# Mutating a minibinder against a cyanobacterial four-helix bundle protein

The surface covered by the binder was largely helical, with exposed aromatic and aliphatic side chains, charged residues among them, and an adjoining loop. It belonged to a four-helix bundle protein from Cyanophyceae, of which this sequence may be one domain.

Target sequence: MIRSGTSIGANVEESQAAQSTADFVHKLEIALKEARETRYWLRLLIAVELFPESRLRPLLTESEELIKIIASIVVKTKRNRANNKL

Starting binder, 65 residues: STEATRRLLQEDPAAFLRRYGDAIRAEAREFAPDATDEEIVIRLYNIANAFSSGDLREAVRALLQ

A model of the two together, with the target as the first chain:
Amino acid sequence: MIRSGTSIGANVEESQAAQSTADFVHKLEIALKEARETRYWLRLLIAVELFPESRLRPLLTESEELIKIIASIVVKTKRNRANNKL
Amino acid sequence: STEATRRLLQEDPAAFLRRYGDAIRAEAREFAPDATDEEIVIRLYNIANAFSSGDLREAVRALLQ
């Protein structure tokens, strides 16, 4: 199994098994960082013309979608924690 | 062609960097502002060498570790 997909997926799966909200957010923030790094390398590969953009574009789109989903969950989770402390 | 560009990187990385250095710096400013051009080129060289044939999707996933 390719480590790249496993690393991001493993952190998302571990967040679902997390016992506390803080641990959940931490694992998602790690996954978010890795997804952003993925997006960066894909953009760079396209820009320096090492691989055809048409072959990389689906992967780039996938990384951008993953970033949006994870970032939204992190923001919502942090907001819910702040509200519960009132 | 992308095959010619990969060959340029493998055979003359200094020429590759001269040709693509501006594009590299433009992309790195947002994510890796501290990475040197040489560090980025070394990683790109490893991508080209390790996955000269095979599934490009798998090659990109291996890069991301």

Every structure and every statement about binding here came from computation, with nothing measured. Each mutant was built from the best design so far, called the reference, and compared with it. All mutations were in the binder.

## p.Ile40Met

The mutation p.Ile40Met left predicted binding about the same and was not kept. In helix 3, methionine lay against target Trp41 as isoleucine had, suggesting that either hydrophobic side chain could serve. Elsewhere, binder Ala32 lost touch with target Tyr40, and binder Arg43 lost its salt bridge to target Glu37, at no evident net cost.

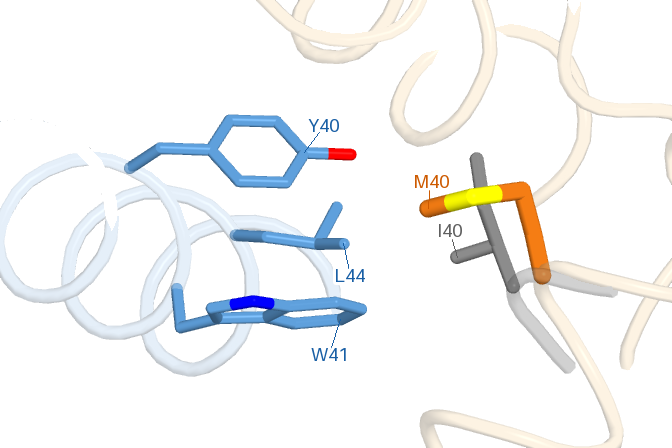
The p.Ile40Met site with target Tyr40, Trp41 and Leu44, showing the old side chain in gray, the new one in orange and the target's residues in blue. Dashes in these pictures mark polar contacts in a single prediction; only those that persist from model to model count as bonds in the text.

## p.Phe16His

The calculation strongly disfavored p.Phe16His, and it was discarded. Binder Phe16, in helix 2, had rested against target Val48 and Leu50, whereas the mutant could not be placed reliably on the target. Histidine is smaller and more polar, so it probably made a poor partner for these aliphatic side chains.

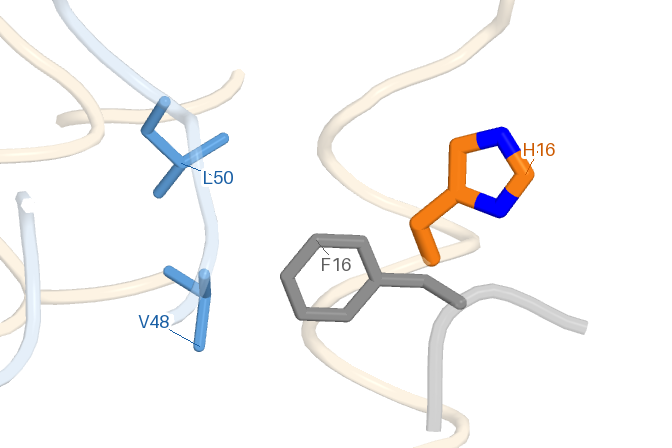
The p.Phe16His mutant laid onto the earlier pose, with target Val48 and Leu50.

## p.Tyr20Phe, p.Val60Leu and p.Leu63Met

Together, p.Tyr20Phe, p.Val60Leu and p.Leu63Met were predicted to strengthen binding, and this mutant became the reference. Binder Phe20 stayed against target Val48 and Glu49, without tyrosine's hydrogen bond to the latter. In helix 4, Leu60 met target Ile2 and Thr6, where valine had met Leu42 and Leu59. Binder Met63 kept leucine's contact with target Trp41, added a backbone hydrogen bond to it, and reached Thr38 and Leu42.

Binder Phe51 also gained contact with target Leu45 and Leu59, and binder Leu64 with target Glu34, while binder Arg6 left target Phe51. Broader hydrophobic burial may have helped, but no single mutation could be credited.

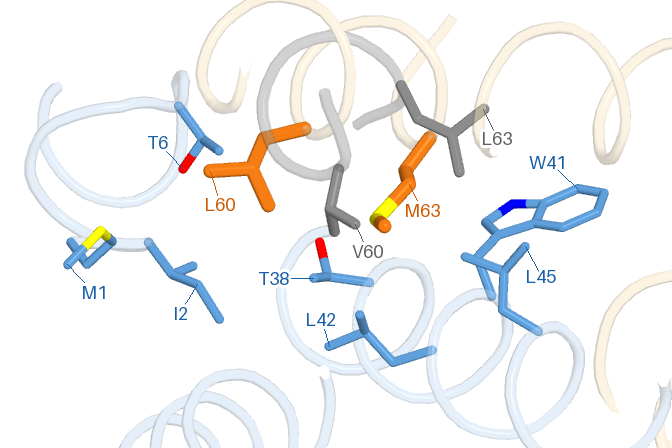
The p.Leu63Met and p.Val60Leu sites, with target residues including Ile2, Thr6, Thr38, Trp41 and Leu42.

## p.Ala62Val

With p.Ala62Val, the modelled interaction got much stronger, and the mutation was carried forward. Neither alanine nor valine at this helix 4 position touched the target consistently, so direct contacts did not explain the gain. Elsewhere, binder Arg6 and Ala48 now met target Phe51, and binder Phe51 formed a backbone hydrogen bond with target Arg55. The larger side chain may have adjusted how the binder's own helices sat together.

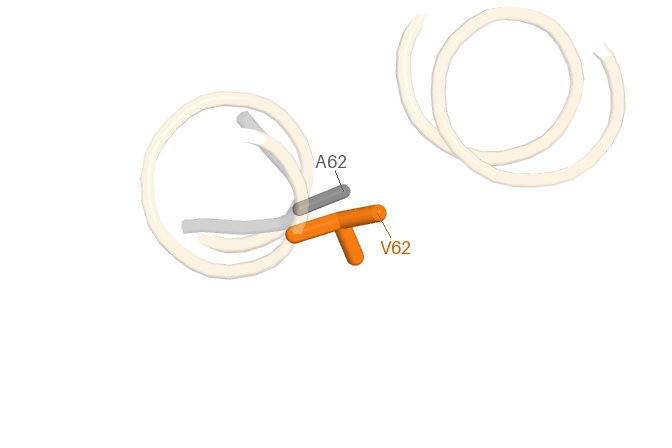
The p.Ala62Val site, with no target residue close enough to be drawn.

## p.Ile24Tyr, p.Arg43Asn and p.Met63Tyr

The mutant with p.Ile24Tyr, p.Arg43Asn and p.Met63Tyr was a far poorer predicted binder and was dropped. Binder Tyr24 retained contact with target Leu44 and Val48, but Asn43 lost arginine's contact with target Trp41. Binder Tyr63 met target Arg55, abandoning methionine's site at Thr38, Trp41 and Leu42.

The whole pose shifted, with losses that included a salt bridge from binder Arg19 to target Glu49 and the contact of binder Phe31 with target Arg36. A rigid ring may have fitted badly where methionine had lain, although the mutations were not separated.

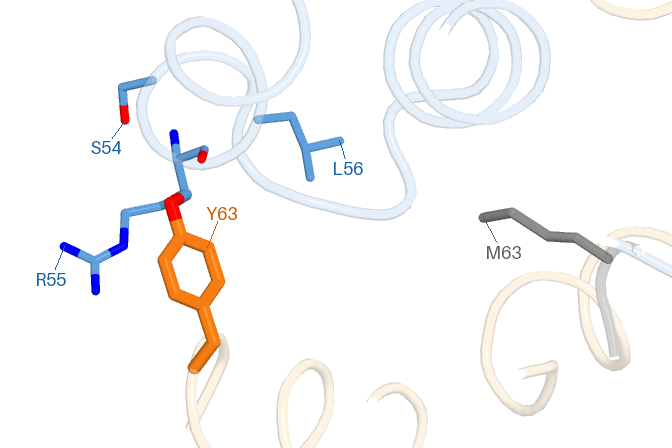
The p.Met63Tyr site with the old binder laid onto the new pose, beside target Ser54, Arg55 and Leu56.

## p.Phe16His, p.Glu27Asp and p.Met63His

Combining p.Phe16His, p.Glu27Asp and p.Met63His was predicted to weaken binding greatly, and none was kept. No dependable complex emerged. Binder Glu27 had touched target Leu44 and formed a salt bridge with target Arg43, which the shorter aspartate might struggle to reach. Histidine at 63 brought polarity to a largely hydrophobic site. However, p.Phe16His had been very damaging alone and could account for the result.

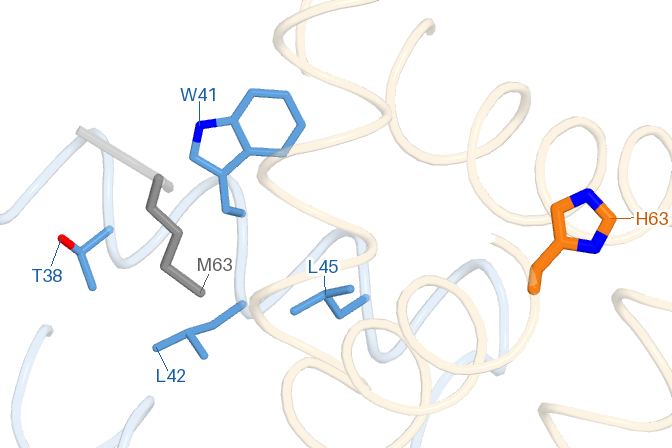
The p.Met63His site laid onto the earlier pose, with target Thr38, Trp41, Leu42 and Leu45.

## p.Thr5Ile, p.Arg43Asn and p.Leu64Asn

The calculation was essentially indifferent to the combination of p.Thr5Ile, p.Arg43Asn and p.Leu64Asn, so the reference stood. Binder Ile5 added target Leu50 to threonine's contact with Glu49, and Asn43 this time stayed against target Trp41. Where binder Leu64 had leaned on target Glu34 and Glu37, asparagine hydrogen-bonded to the Glu34 backbone, Glu37 and Thr38.

Binder Arg57 gained contact with target Gly5, while binder Arg19 lost its salt bridge. The new hydrogen bonds brought no net gain, perhaps because they merely replaced bonds to water.

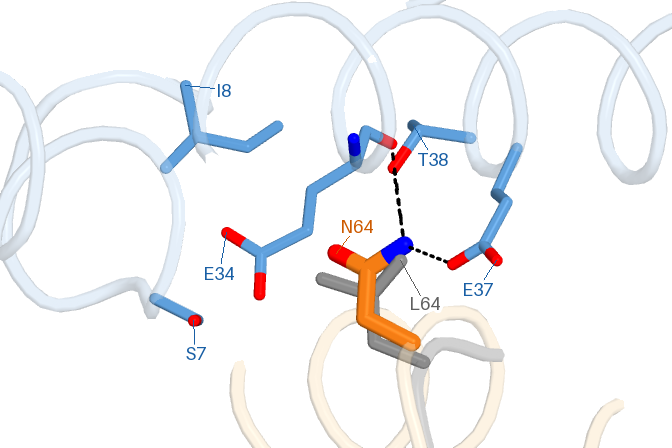
The p.Leu64Asn site, with target residues including Glu34, Glu37 and Thr38.

## p.Thr2Phe

Predicted binding held level with p.Thr2Phe, which was not adopted. At the start of helix 1, phenylalanine touched the same target loop residues as threonine: Glu49, Leu50, Phe51 and Pro52. The ring found no new partner, suggesting that extra bulk had little to offer here.

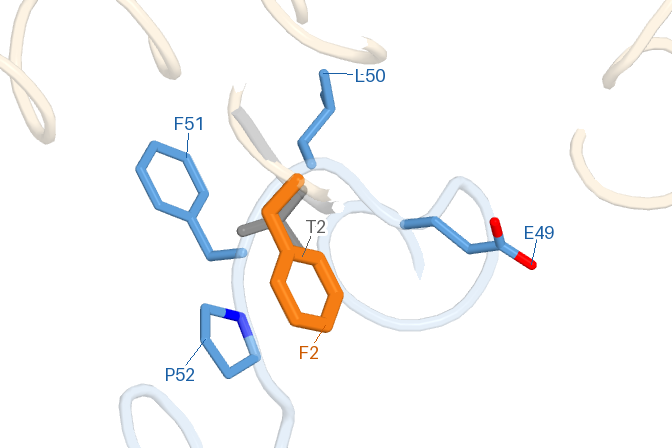
The p.Thr2Phe site beside target Glu49, Leu50, Phe51 and Pro52.

## p.Thr5Tyr, p.Phe51Ile and p.Met63Arg

The mutant carrying p.Thr5Tyr, p.Phe51Ile and p.Met63Arg was far inferior by the score and was set aside. Its placement on the target was too uncertain to read contacts from. Binder Thr5 had touched target Glu49, and binder Phe51 had spanned target Leu45, Phe51, Leu56 and Leu59. Bulky tyrosine, beta-branched isoleucine, or arginine's charge in methionine's site beside target Trp41 and Leu42 could each have been responsible.

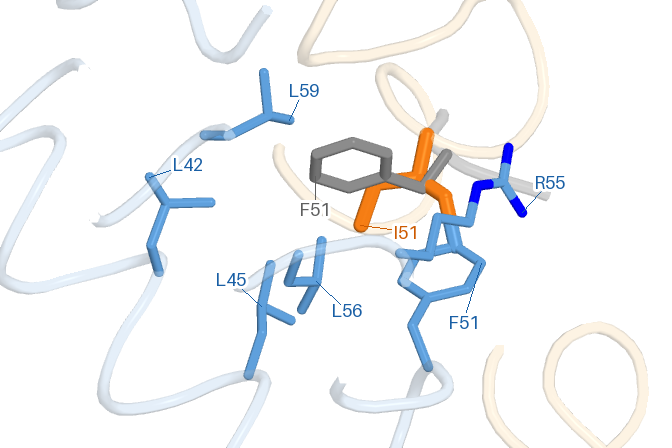
The p.Phe51Ile site, with target residues including Leu45, Phe51, Leu56 and Leu59.

## p.Phe16Val, p.Arg43Asp and p.Phe51Leu

The set of p.Phe16Val, p.Arg43Asp and p.Phe51Leu was heavily disfavored by the calculation and went no further. The prediction settled on no trustworthy arrangement. Binder Val16 may have been too short to cover target Val48 and Leu50, in line with the earlier sensitivity of this position. Aspartate at 43 reversed the charge beside target Trp41, near Glu37, and leucine at 51 removed a ring from a hydrophobic patch. Their separate effects remained unresolved.

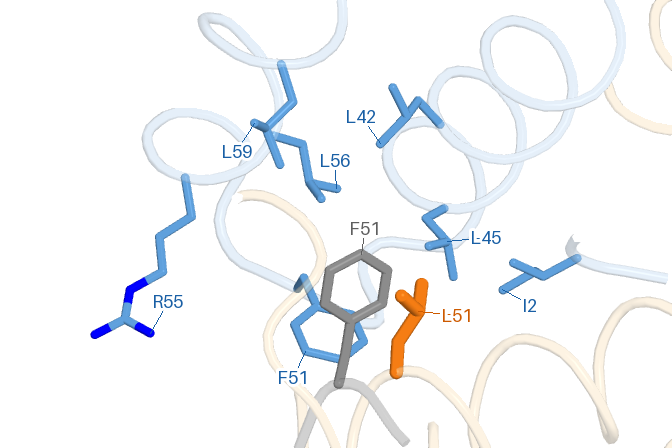
The p.Phe51Leu site, with target residues including Leu45, Phe51, Arg55 and Leu59.

## p.Thr2His

The mutation p.Thr2His made no appreciable difference to the modelled interaction, and the reference was unchanged. Like threonine and phenylalanine, histidine lay along the target loop from Glu49 to Pro52. This position appeared tolerant of both size and polarity.

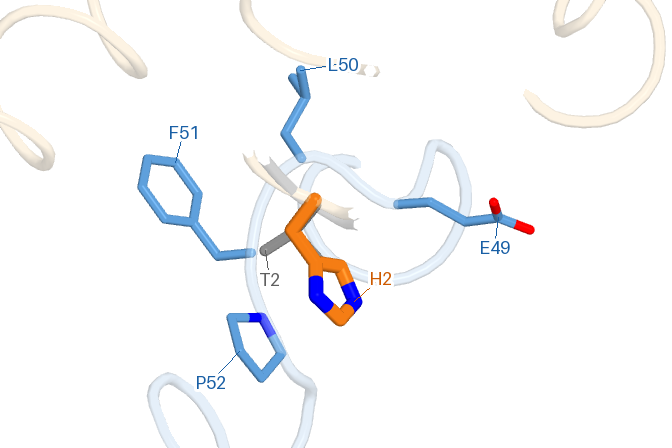
The p.Thr2His site beside target Glu49, Leu50, Phe51 and Pro52.

## p.Leu56Arg

With p.Leu56Arg, the design was an equivalent predicted binder, and leucine was retained. In helix 4, binder Leu56 had touched target Met1 and Leu59, while arginine kept only Leu59. Its aliphatic stem may have stood in for leucine, leaving the charged tip in solvent.

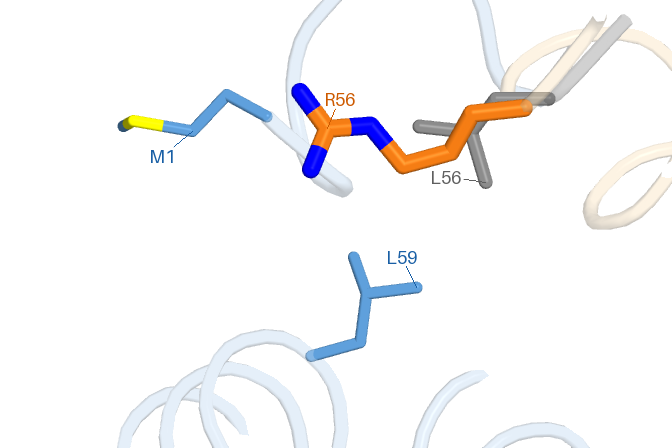
The p.Leu56Arg site with target Met1 and Leu59.

## p.Thr2His, p.Thr5Asn and p.Phe51Leu

The mutant combining p.Thr2His, p.Thr5Asn and p.Phe51Leu was superior by the score and became the reference. Binder His2 kept threonine's loop contacts, and Asn5 hydrogen-bonded to the backbone of target Glu49, a residue threonine had only touched. Binder Leu51 held onto target Phe51 and the backbone hydrogen bond with Arg55, but gave up Leu45, Leu56 and Leu59. Elsewhere, binder Ala32 met target Tyr40, binder Leu64 met target Ile8, and the salt bridge from binder Arg19 disappeared.

Since p.Thr2His had been neutral alone, the gain plausibly involved the other mutations. Leucine at 51 was evidently acceptable here, which pointed to p.Phe16Val or p.Arg43Asp as the likelier cause of the earlier loss.

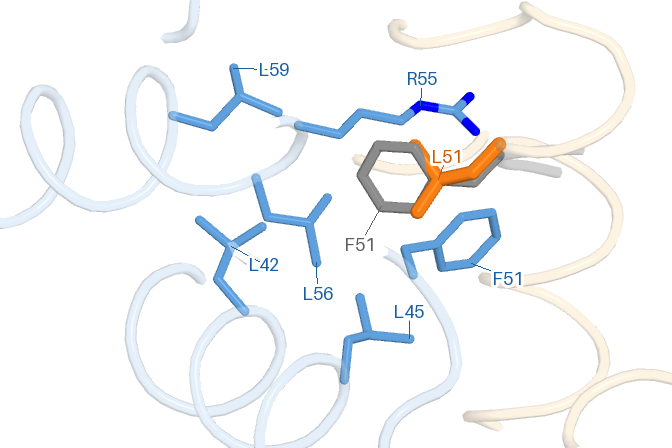
The p.Phe51Leu site, with target residues including Leu45, Phe51, Arg55 and Leu56.

## p.Ala28Thr

The calculation rated p.Ala28Thr about level with the reference, and it was not kept. In helix 2, threonine preserved alanine's contact with target Tyr40 and added a hydrogen bond to it. Binder Ala32 lost that same tyrosine, and binder Leu44 lost target Leu50, which may have offset any benefit.

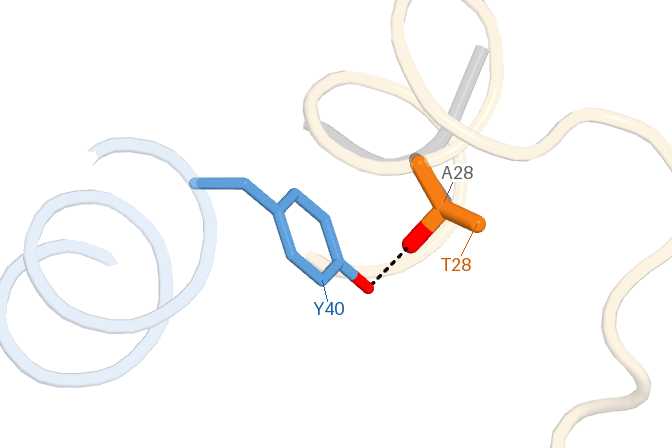
The p.Ala28Thr site with target Tyr40.

## p.Asn49Arg

Predicted binding was essentially unaltered by p.Asn49Arg, so asparagine stayed. Neither side chain at this helix 3 position made lasting contact with the target, and the added charge presumably faced solvent.

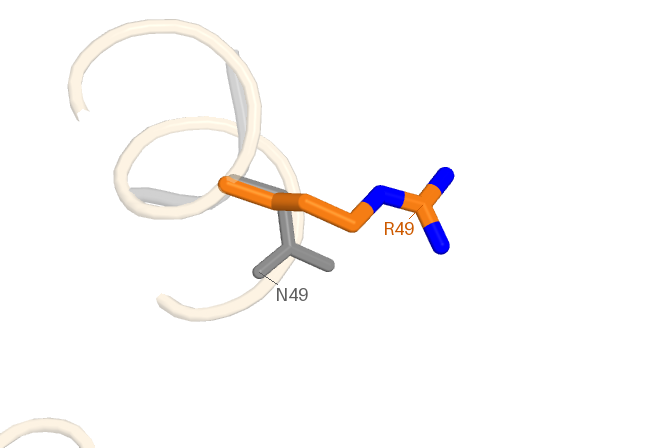
The p.Asn49Arg site, with no target residue near enough to be drawn.

## p.Glu27His, p.Arg43Met and p.Met63Phe

The modelled interaction got much weaker with p.Glu27His, p.Arg43Met and p.Met63Phe, and the mutant was discarded. No reliable binding mode was found. Binder Glu27 had lain against target Arg43, Leu44 and Ala47, and histidine could not reproduce its salt bridge to the arginine. Binder positions 43 and 63 had both touched target Trp41. Methionine at 43 removed a charge, and phenylalanine at 63 again put a ring in place of a flexible chain. Any of these could have contributed.

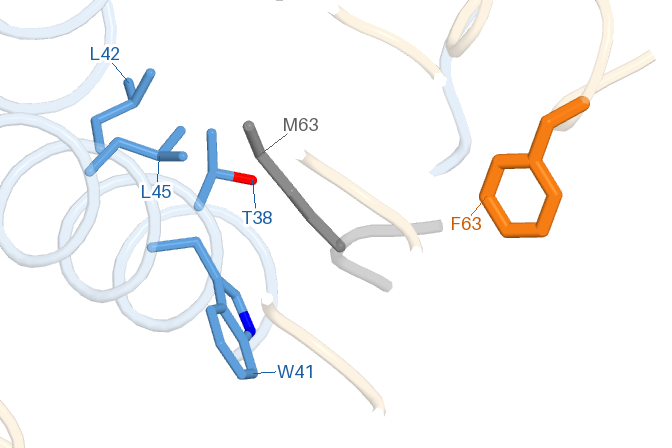
The p.Met63Phe site laid onto the earlier pose, with target Thr38, Trp41, Leu42 and Leu45.

## The resulting design

The best design carried p.Thr2His, p.Thr5Asn, p.Tyr20Phe, p.Phe51Leu, p.Val60Leu, p.Ala62Val and p.Leu63Met. It was a far better predicted binder than the starting design, with a confidently modelled interface.

Final sequence: SHEANRRLLQEDPAAFLRRFGDAIRAEAREFAPDATDEEIVIRLYNIANALSSGDLREALRVMLQ

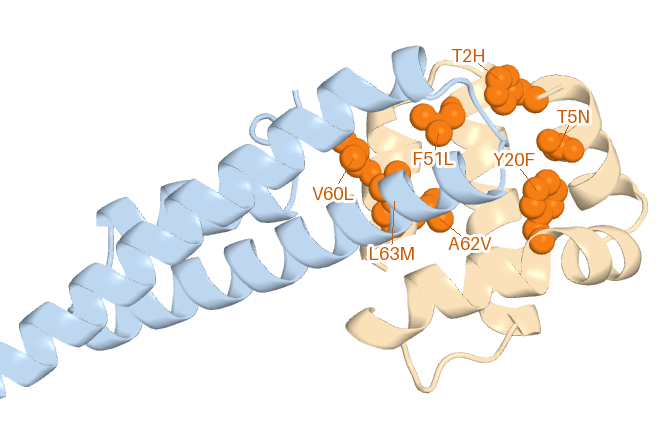
The whole final complex, with the target in pale blue, the binder in pale orange and the side chains that differ from the start as orange spheres.

## What the target wanted from a binder

The predictions favored hydrophobic cover for target Val48 and Leu50, above all from phenylalanine at binder position 16, accompanied by Leu9, Phe20 and Ile24. Target Trp41 was surrounded by binder Ile40, Arg43, Leu44, Ile47 and Met63. The best design also had leucines at 51 and 60, valine at 62 away from the interface, Glu27 paired with target Arg43, and Asn5 and Arg6 hydrogen-bonded to the target loop's backbone.

Binder positions 2, 28, 40, 49 and 56 tolerated the substitutions tried, and extra hydrogen bonds did not reliably improve predicted binding. The clearest thing to avoid was a smaller, polar residue at 16. Rings or a positive charge at 63, and replacements for Glu27, were also suspect, although they appeared only alongside other mutations.